The target is the OB-fold domain of a Gp5/type VI secretion system Vgr protein: MSPQKTAAGGNPTKYYGKYRGLVINNIDPEQIGRIMAQVPDVLGEIPSSWAMPCVPSAGIQSGVFVVPPLGSQVWIEFEQGDPDYPIWTGGFWGIVGEVPVFAIAPPAIPPGVNICLQTPAQNMLLISDAPPTPVTGGIVMKSTTGAMIVVNDSGIYISNGKGAMITMVGPAVDVNLGALTAI

The starting design is a minibinder of 71 residues: GKKKYKKKYEYYRKKMKYYLKKVMKYSKKLQKFGIDERGSKKFKRVKKKYLYYLKKFEKYQKKLKRYRKKR

In silico complex, binder last:
């Protein structure tokens, strides 16, 4: 738990493995996904340098771009153990209340799963093995205020959350619950 | 001596912490602007302050790193 002191007249202390970090700044002026974190087990009260992202893929005009929100928890590693060169390598939740609700409700019954991408404002993309309904199960795109597209084995359902709808169920294409129907 | 080195380290440490508070303050302010506001004069003014304090914070953070490596 205590920061390891550099030995007098010896080699610098190296820090290998993963350490818990708390995101305290995520506005990277270079816009490459860097964050600053508190890493008390290594850095004590001094915050990290800019931590480089470790993402599944990053190339010229390609890759996965994700920036952890302020106050979120991340895993921090250090390049070759050097505490001046931190890397954030993913996030973790501390309690169930932090997890996006749509990732766990409705639950996918094992071996089924839910795969959820959600922003803090709750714009969401979900791939779910939960049973299909017009509002959940299968592939779901949903905005903060309830506009959605649902694609599953029961049909395709498009709603703007304000009364406009296009649905495809069986052979029928319906606009606004049957105001216009094509078969 | 050792006493002068310790006073310099504590000076840099206090400066780093001061500028860190400012960086966090302006980072939070920037995050309260909506997407439609991010071209505004107010947004640009807050961003300039954020970058100024970030540069200052990084200056003293770098000085502290040099003092750790020399020990």
């Amino acid at each position: 738990m205590s920061p390891q002191k550099t030995a007098a007249g010896g080699n610098p202390t190296k820090y290998y493995g993963k350490y818990r970090g708390l995101v305290i700044n995520n506005i990277d002026p270079e816009q490459i996904g860097r964050i600053m974190a508190q890493v008390p087990d290594v850095l004590g009260e001094i915050p990290s340098s800019w931590a480089m992202p470790c993402v599944p893929s990053a190339g010229i005009q390609s890759g996965v771009f994700v920036v952890p929100p302020l106050g979120s928890q991340v895993w921090i590693e250090f390049e070759q153990g050097d505490p001046d060169y931190p890397i954030w390598t993913g996030g973790f939740w501390g309690i169930v209340g932090e997890v996006p609700v749509f990732a766990i409700a409705p639950p996918a019954i094992p071996p089924g799963v839910n795969i959820c991408l959600q922003t803090p404002a709750q714009n969401m993309l979900l791939i779910s093995d939960a049973p299909p309904t017009p509002v959940t199960g299968g592939i779901v795109m949903k905005s903060t205020t309830g506009a959605m597209i649902v694609v599953n084995d029961s049909g395709i359902y498009i709603s703007n959350g304000k009364g406009a709808m296009i649905t495809m169920v069986g052979p029928a294409v319906d606009v606004n619950l049957g105001a216009l129907t094509a078969i | 001596g050792k006493k002068k080195y310790k006073k310099k380290y504590e000076y840099y440490r206090k400066k780093m912490k001061y500028y860190l508070k400012k960086v966090m303050k302006y980072s939070k302010k920037l995050q309260k602007f909506g997407i439609d506001e991010r071209g505004s004069k107010k947004f640009k003014r807050v961003k300039k302050k954020y970058l100024y304090y970030l540069k200052k914070f990084e200056k003293y953070q770098k000085k502290l790193k040099r003092y750790r490596k020399k020990r």

The binder's two helices, rich in lysine, lie across a site made mostly of loops. There the target presents nonpolar side chains, including Ile27, Pro29, Met36, Ile46, Pro47, Trp50 and Leu70, along with the polar Asn25 and the acidic Glu45 and Asp84. All structures and binding effects described here are computed rather than measured. Each round edits the best design so far, and only edits that improve on it are carried forward.

Round 1 makes the edit Leu54Ala in the binder's second helix, where the leucine rests on the target's Pro29 and Trp50. For binding to the target, the edit is predicted to be harmful. The variant has no reliably modelled position on the target. Alanine is probably too short to cover the two rings that leucine reaches.

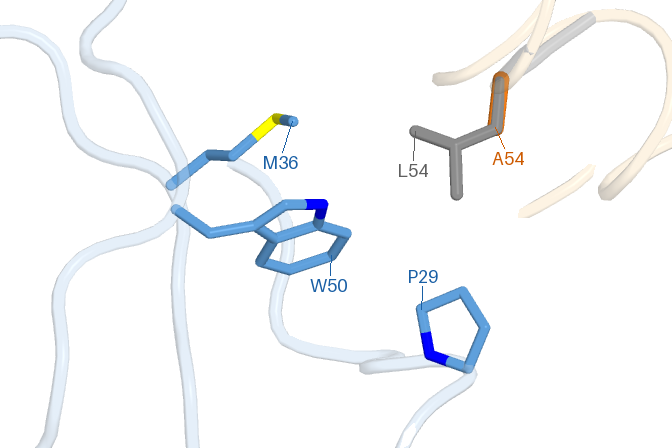
Leu54Ala is laid onto the earlier design's pose, with the old side chain in gray, the new one in orange, and the target's Pro29, Met36 and Trp50 in blue. These views use one predicted model apiece and draw its polar contacts as dashes; a bond that most other predictions lack is treated as absent in the text.

Round 2 combines Gln31Glu and Leu51Gln. Gln31, in the first helix, hydrogen-bonds to the target's Asn26 and touches its Ile27 and Leu70, while Leu51, in the second, lies against its Pro29. According to the structural model, the pair decreases binding, and the arrangement of the complex becomes uncertain. Both edits put a more polar group beside nonpolar surface, so either could be responsible.

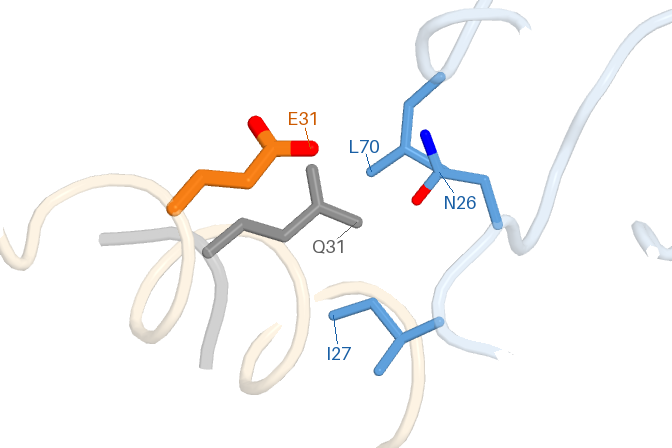
Gln31Glu is shown with the target's Asn26, Ile27 and Leu70.

Round 3 tests Leu20Phe, replacing a first-helix leucine that touches the target's Pro47. Upon this edit, the complex is expected to form about as readily as before. Phenylalanine keeps the proline contact and reaches the target's Ile24, against which the binder's Met24 now also settles. The added contacts bring no evident benefit, and leucine stays.

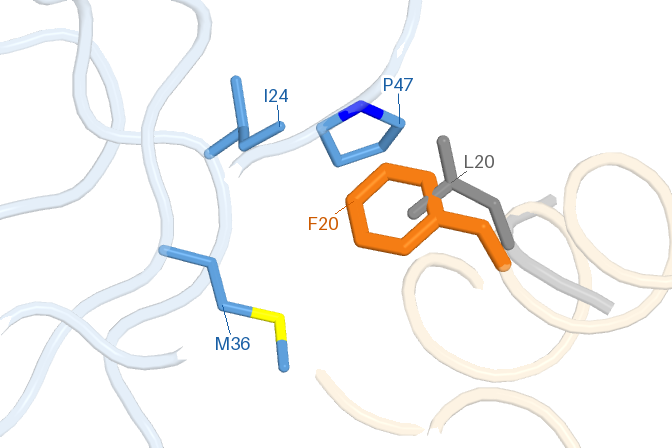
Leu20Phe is shown with the target's Ile24, Met36 and Pro47.

Round 4 pairs Arg13His with Gln61Val. Arg13, in the first helix, forms a salt bridge with the target's Glu45, and Gln61, in the second, hydrogen-bonds to the target backbone at Pro47 and Ser48. The computed effect on binding is harmful, and no dependable pose emerges. Histidine is shorter than arginine and usually neutral, while the valine side chain cannot form hydrogen bonds and suits a helix less well. Either edit might account for the decline.

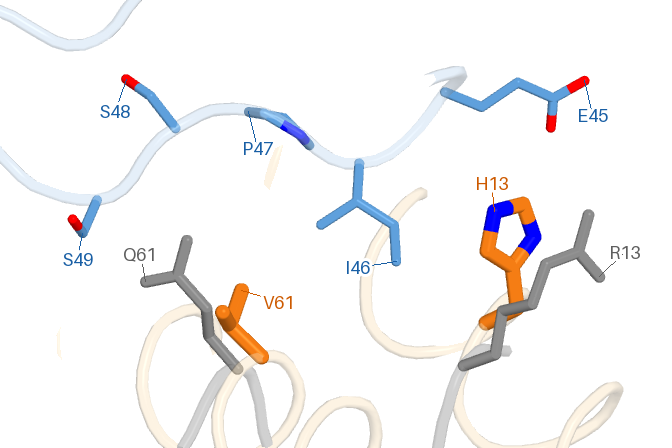
Gln61Val and Arg13His appear beside the target loop from Glu45 to Ser49.

Round 5 applies Leu54Trp to the leucine that covers the target's Pro29 and Trp50. In the structural model, this decreases binding and leaves the binder's placement in doubt. Since both a much smaller and a much larger side chain fare worse, the position probably offers a space close to the size of leucine.

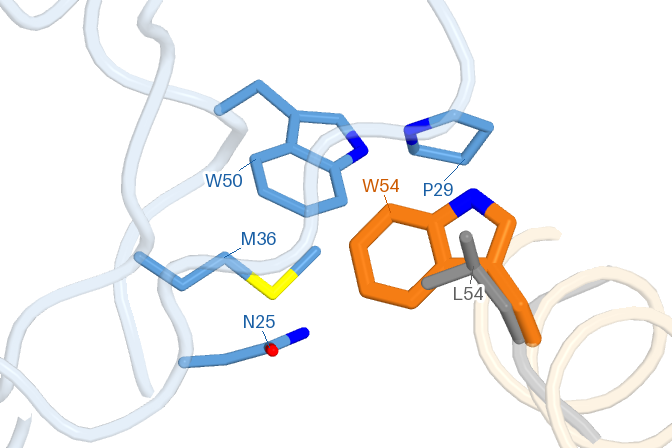
Leu54Trp is laid onto the earlier design's pose, near the target's Asn25, Pro29, Met36 and Trp50.

Round 6 introduces Ser27Met in the first helix, where the serine hydrogen-bonds to the target's Asn25. With this edit, the complex is predicted to form more readily. Methionine gives up the hydrogen bond and instead lies against the target's Asn25, Ile27 and Leu70. Burying this largely nonpolar patch is probably worth more than a hydrogen bond that water can also supply. Ser27Met is carried forward.

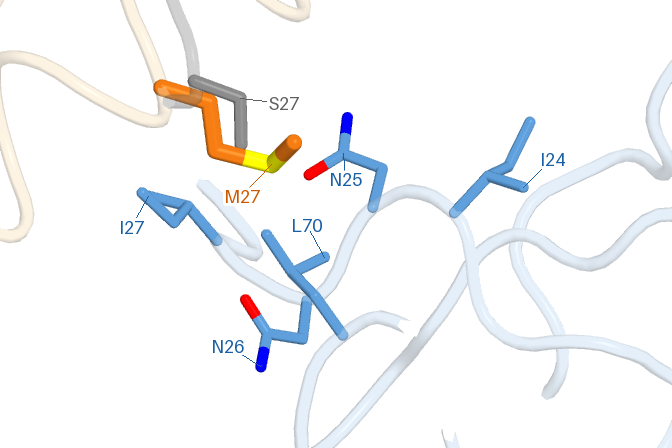
Ser27Met is shown with the target's Ile24, Asn25, Asn26, Ile27 and Leu70.

Round 7 makes the edits Met24Leu and Glu58Asp. Met24, in the first helix, only grazes the target's Ile24, whereas Glu58, in the second, lies along its Met36 and hydrogen-bonds to its Trp50. For binding, the pair is predicted to be harmful. Leu24 just brushes the target's Ile24 and Asn25, and Asp58 makes no lasting contact. Aspartate keeps the charge but is one methylene group shorter, so lost reach is a plausible cause, although the two edits are not tested separately.

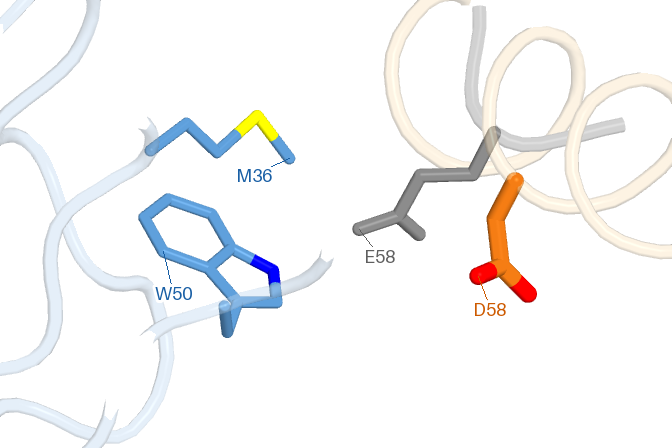
Glu58Asp is shown with the target's Met36 and Trp50.

Round 8 tests Gln61Arg, at the glutamine that hydrogen-bonds to the backbone of the target's Pro47 and Ser48. According to the structural model, the edit increases binding. Arginine retains the bond to Pro47, stretches along the target's Ser48 and Ser49, and forms a salt bridge with its Asp84, while the binder's Lys65 loses a hydrogen bond to Ser49. A long, positive hydrogen-bond donor seems well suited to backbone carbonyls with an acid nearby. Gln61Arg joins Ser27Met in the best design so far.

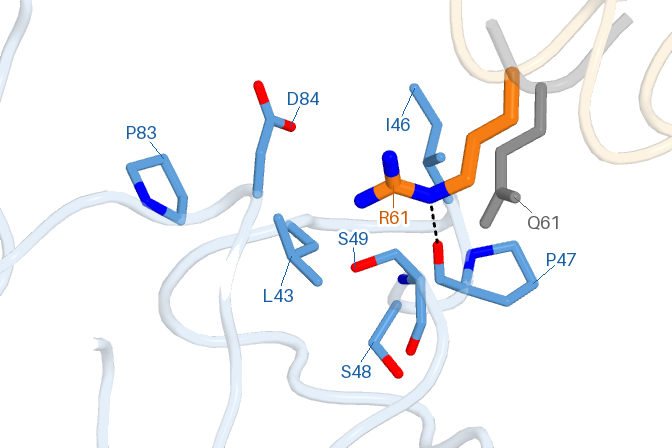
Gln61Arg appears among target residues that include Pro47, Ser48, Ser49 and Asp84.

Round 9 applies Leu20Tyr to the leucine beside the target's Pro47. Upon this edit, the modelled complex forms about as readily, so leucine is retained. Tyrosine touches the target's Ile24 and hydrogen-bonds to its backbone, and the binder's Arg61 gains contact with Pro47. However, the binder's Met16, Met24 and Leu30 lose contact with the target's Ile46, Ile24 and Ile27, respectively. The gains and losses may cancel.

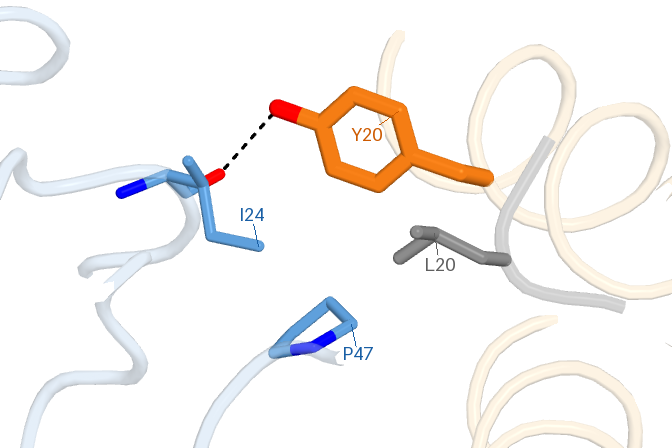
Leu20Tyr is shown with the target's Ile24 and Pro47.

Round 10 introduces Phe57Trp in the second helix, where the phenyl ring sits against the target's Met36 and Pro47. For binding, the edit is predicted to be very harmful. The binder can no longer be placed with confidence. Tryptophan is also aromatic, so the likely problem is that its larger ring system does not fit the space.

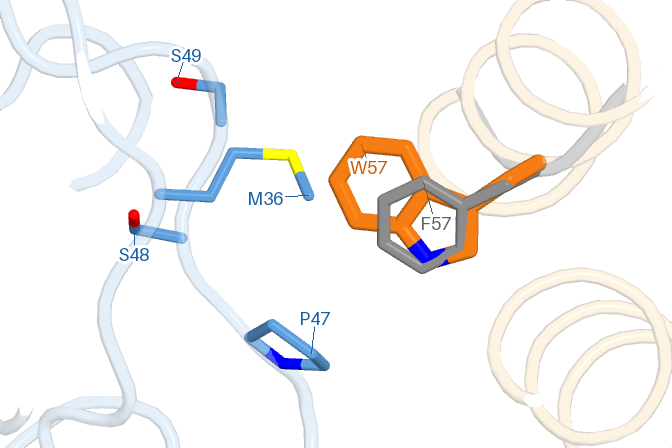
Phe57Trp is shown with the target's Met36, Pro47, Ser48 and Ser49.

Round 11 combines Phe57Arg, at the same contact with Met36 and Pro47, with Lys17Ser, at a first-helix lysine that touches the target's Glu45 and forms a salt bridge with it. In the structural model, the pair greatly decreases binding and yields no trustworthy pose. Serine cannot make the salt bridge, and arginine brings a charge to nonpolar surface. The previous round makes position 57 a likely source of the loss, but Lys17Ser may contribute.

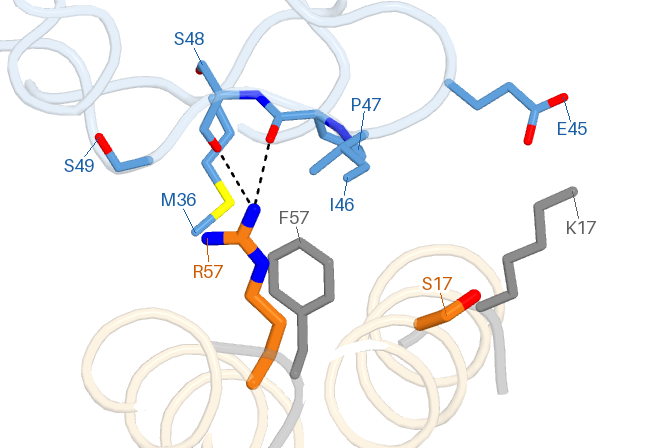
Phe57Arg and Lys17Ser appear with the target's Met36 and its loop from Glu45 to Ser49.

Round 12 reverses a charge with Glu58Arg, where the glutamate touches the target's Met36 and hydrogen-bonds to its Trp50. The complex is expected to form about as readily, and the edit is not kept. Arginine preserves only the Met36 contact. Elsewhere, the binder's Arg61 reaches the target's Ile46 and its Arg68 bonds to the target backbone at Leu43, while its Leu20, Met24 and Lys65 lose packing contacts. Read with round 7, this suggests that length matters more at position 58 than negative charge or the bond to Trp50.

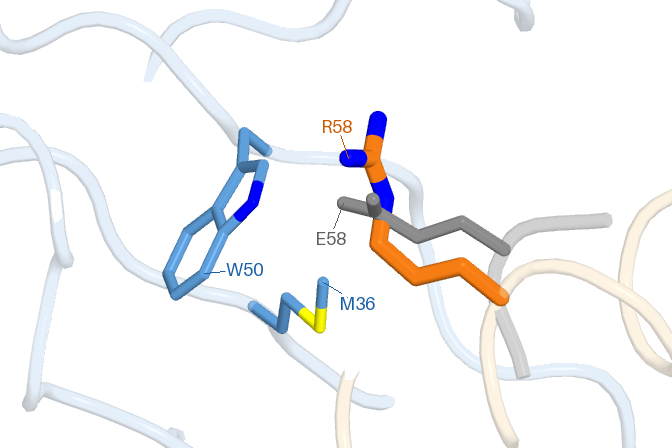
Glu58Arg is shown with the target's Met36 and Trp50.

Round 13 pairs Leu30Asn with Arg68Tyr. Leu30, in the first helix, rests on the target's Ile27, and Arg68, near the end of the second, forms a salt bridge with its Asp84. The computed effect on binding is very harmful. Asn30 has no stable contact, Tyr68 lies on the target's Ile46, and the binder shifts. Its Arg13 loses the salt bridge with Glu45, and its Met16 leaves Ile46 and Pro47. Its Lys6 now pairs with Glu45, and its Leu20 meets the target's Asn25 and Ile27. Losing a nonpolar anchor, a positive charge or both may unsettle the original pose.

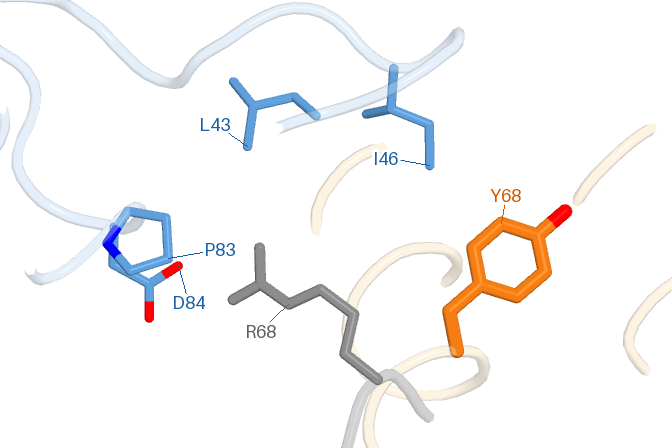
Arg68Tyr is shown with the target's Leu43, Ile46, Pro83 and Asp84.

Round 14 tests Lys65Leu in the second helix, where the lysine lies against the target's Asp84 in a salt bridge. According to the structural model, the edit increases binding. Leucine contacts the target's Ile46 instead. The binder's Arg68 also leaves Asp84, touching the target's Leu43 and hydrogen-bonding to the backbone of its Val42 and Leu43. Nonpolar packing and backbone bonds probably outweigh the former salt bridges, which are often weak when exposed to water. Lys65Leu is carried forward.

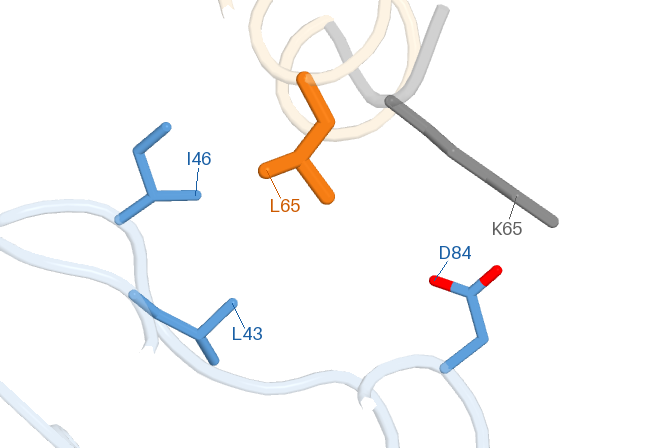
Lys65Leu is shown with the target's Leu43, Ile46 and Asp84.

Round 15 makes the edits Leu64Ala and Lys69Arg in the same helix. Leu64 rests on the target's Ile46, and Lys69 scarcely reaches its Asp84. Upon these edits, the complex is predicted to form more readily, and both are kept. Ala64 only skims Ile46, while Arg69 forms a salt bridge with Asp84. The binder's Arg68 gains contact with Ile46 and loses its bond to Val42, and its Tyr9 hydrogen-bonds to the target's Glu45. Alanine may give its neighbors room to settle, or arginine may help through its reach, but this round cannot separate the two.

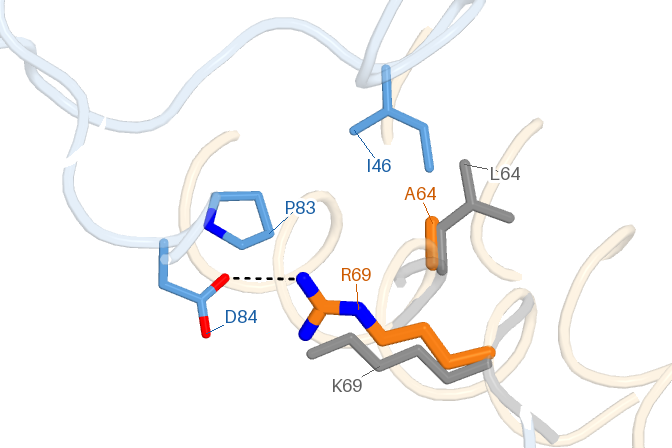
Lys69Arg and Leu64Ala appear with the target's Ile46, Pro83 and Asp84.

Round 16 applies Arg69Asn to the arginine now paired with the target's Asp84. For binding, the edit is predicted to be inconsequential, and arginine stays. Asparagine makes no persistent contact, although the binder's Leu65 reaches the target's Leu43 and its Arg68 regains the backbone bond to Val42. The salt bridge therefore seems dispensable or easily compensated, which cautions against crediting it with the previous gain.

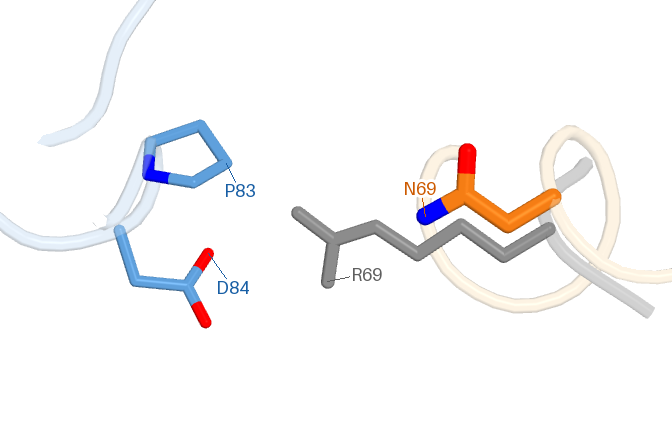
Arg69Asn is shown with the target's Pro83 and Asp84.

Round 17 introduces Lys42Glu at a second-helix position with no regular contact with the target. In the structural model, this leaves binding essentially unaffected, and the edit is not kept. Glutamate makes no lasting contact either, and is presumably too far from the interface for the reversed charge to matter.

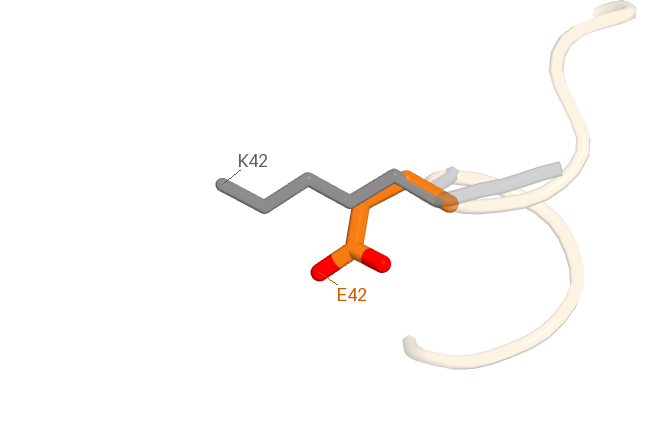
Lys42Glu is shown with no target residue close enough to be drawn.

Round 18 tests Arg68Lys. The arginine hydrogen-bonds to the backbone of the target's Leu43 and lies against both that residue and Ile46. With this edit, the complex is expected to form about as readily, so arginine remains. Lysine loses the packing against Leu43 but keeps the backbone bond and the Ile46 contact, suggesting that either long, positive side chain can serve.

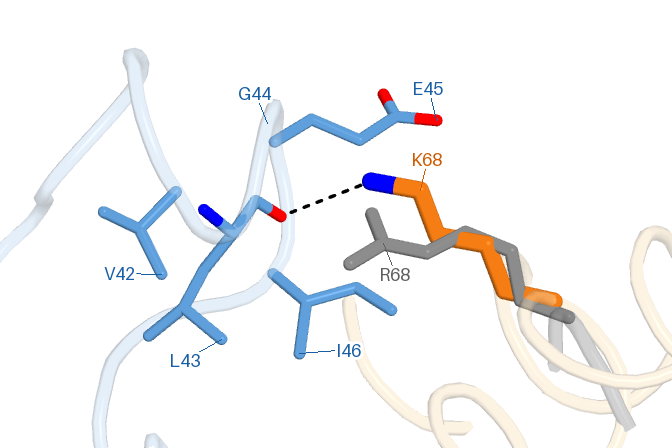
Arg68Lys appears beside the target loop from Val42 to Ile46.

The best design overall comes from round 15 and carries Ser27Met, Gln61Arg, Leu64Ala, Lys65Leu and Lys69Arg. It is predicted to bind far better than the starting design, and its interface is modelled with confidence. Its sequence is: GKKKYKKKYEYYRKKMKYYLKKVMKYMKKLQKFGIDERGSKKFKRVKKKYLYYLKKFEKYRKKALRYRRKR

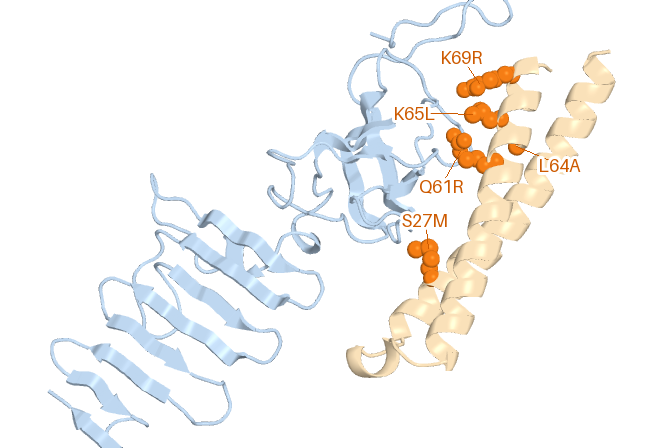
The whole final complex is shown with the target in pale blue, the binder in pale orange, and the side chains that differ from the start as orange spheres.

For this target, the predictions favor a closely fitted nonpolar center, with the binder's Leu54 on the target's Pro29 and Trp50, and its Phe57 on Met36 and Pro47. To one side, they favor methionine over serine at binder position 27, which joins Leu30 and Tyr50 around the target's Ile27. To the other, they favor leucine at position 65 against the target's Ile46 and long hydrogen-bond donors along the loop backbone, namely arginine at 61 and arginine or lysine at 68. In the final model, Arg61 bonds to the backbone without its earlier salt bridge to Asp84, another sign that pairing with this acid is secondary. The binder's Tyr9, Arg13 and Lys17 engage the target's Glu45, though their individual worth is untested.

Binder position 58 appears to need enough length to reach the target's Met36, with either charge, while positions 20, 42 and 69 tolerate the alternatives tried. The predictions argue against alanine or tryptophan at position 54, and strongly against enlarging Phe57. On the less certain evidence of paired edits, they also discourage a charge at position 57 and polar replacements for the binder's Leu30 and Leu51.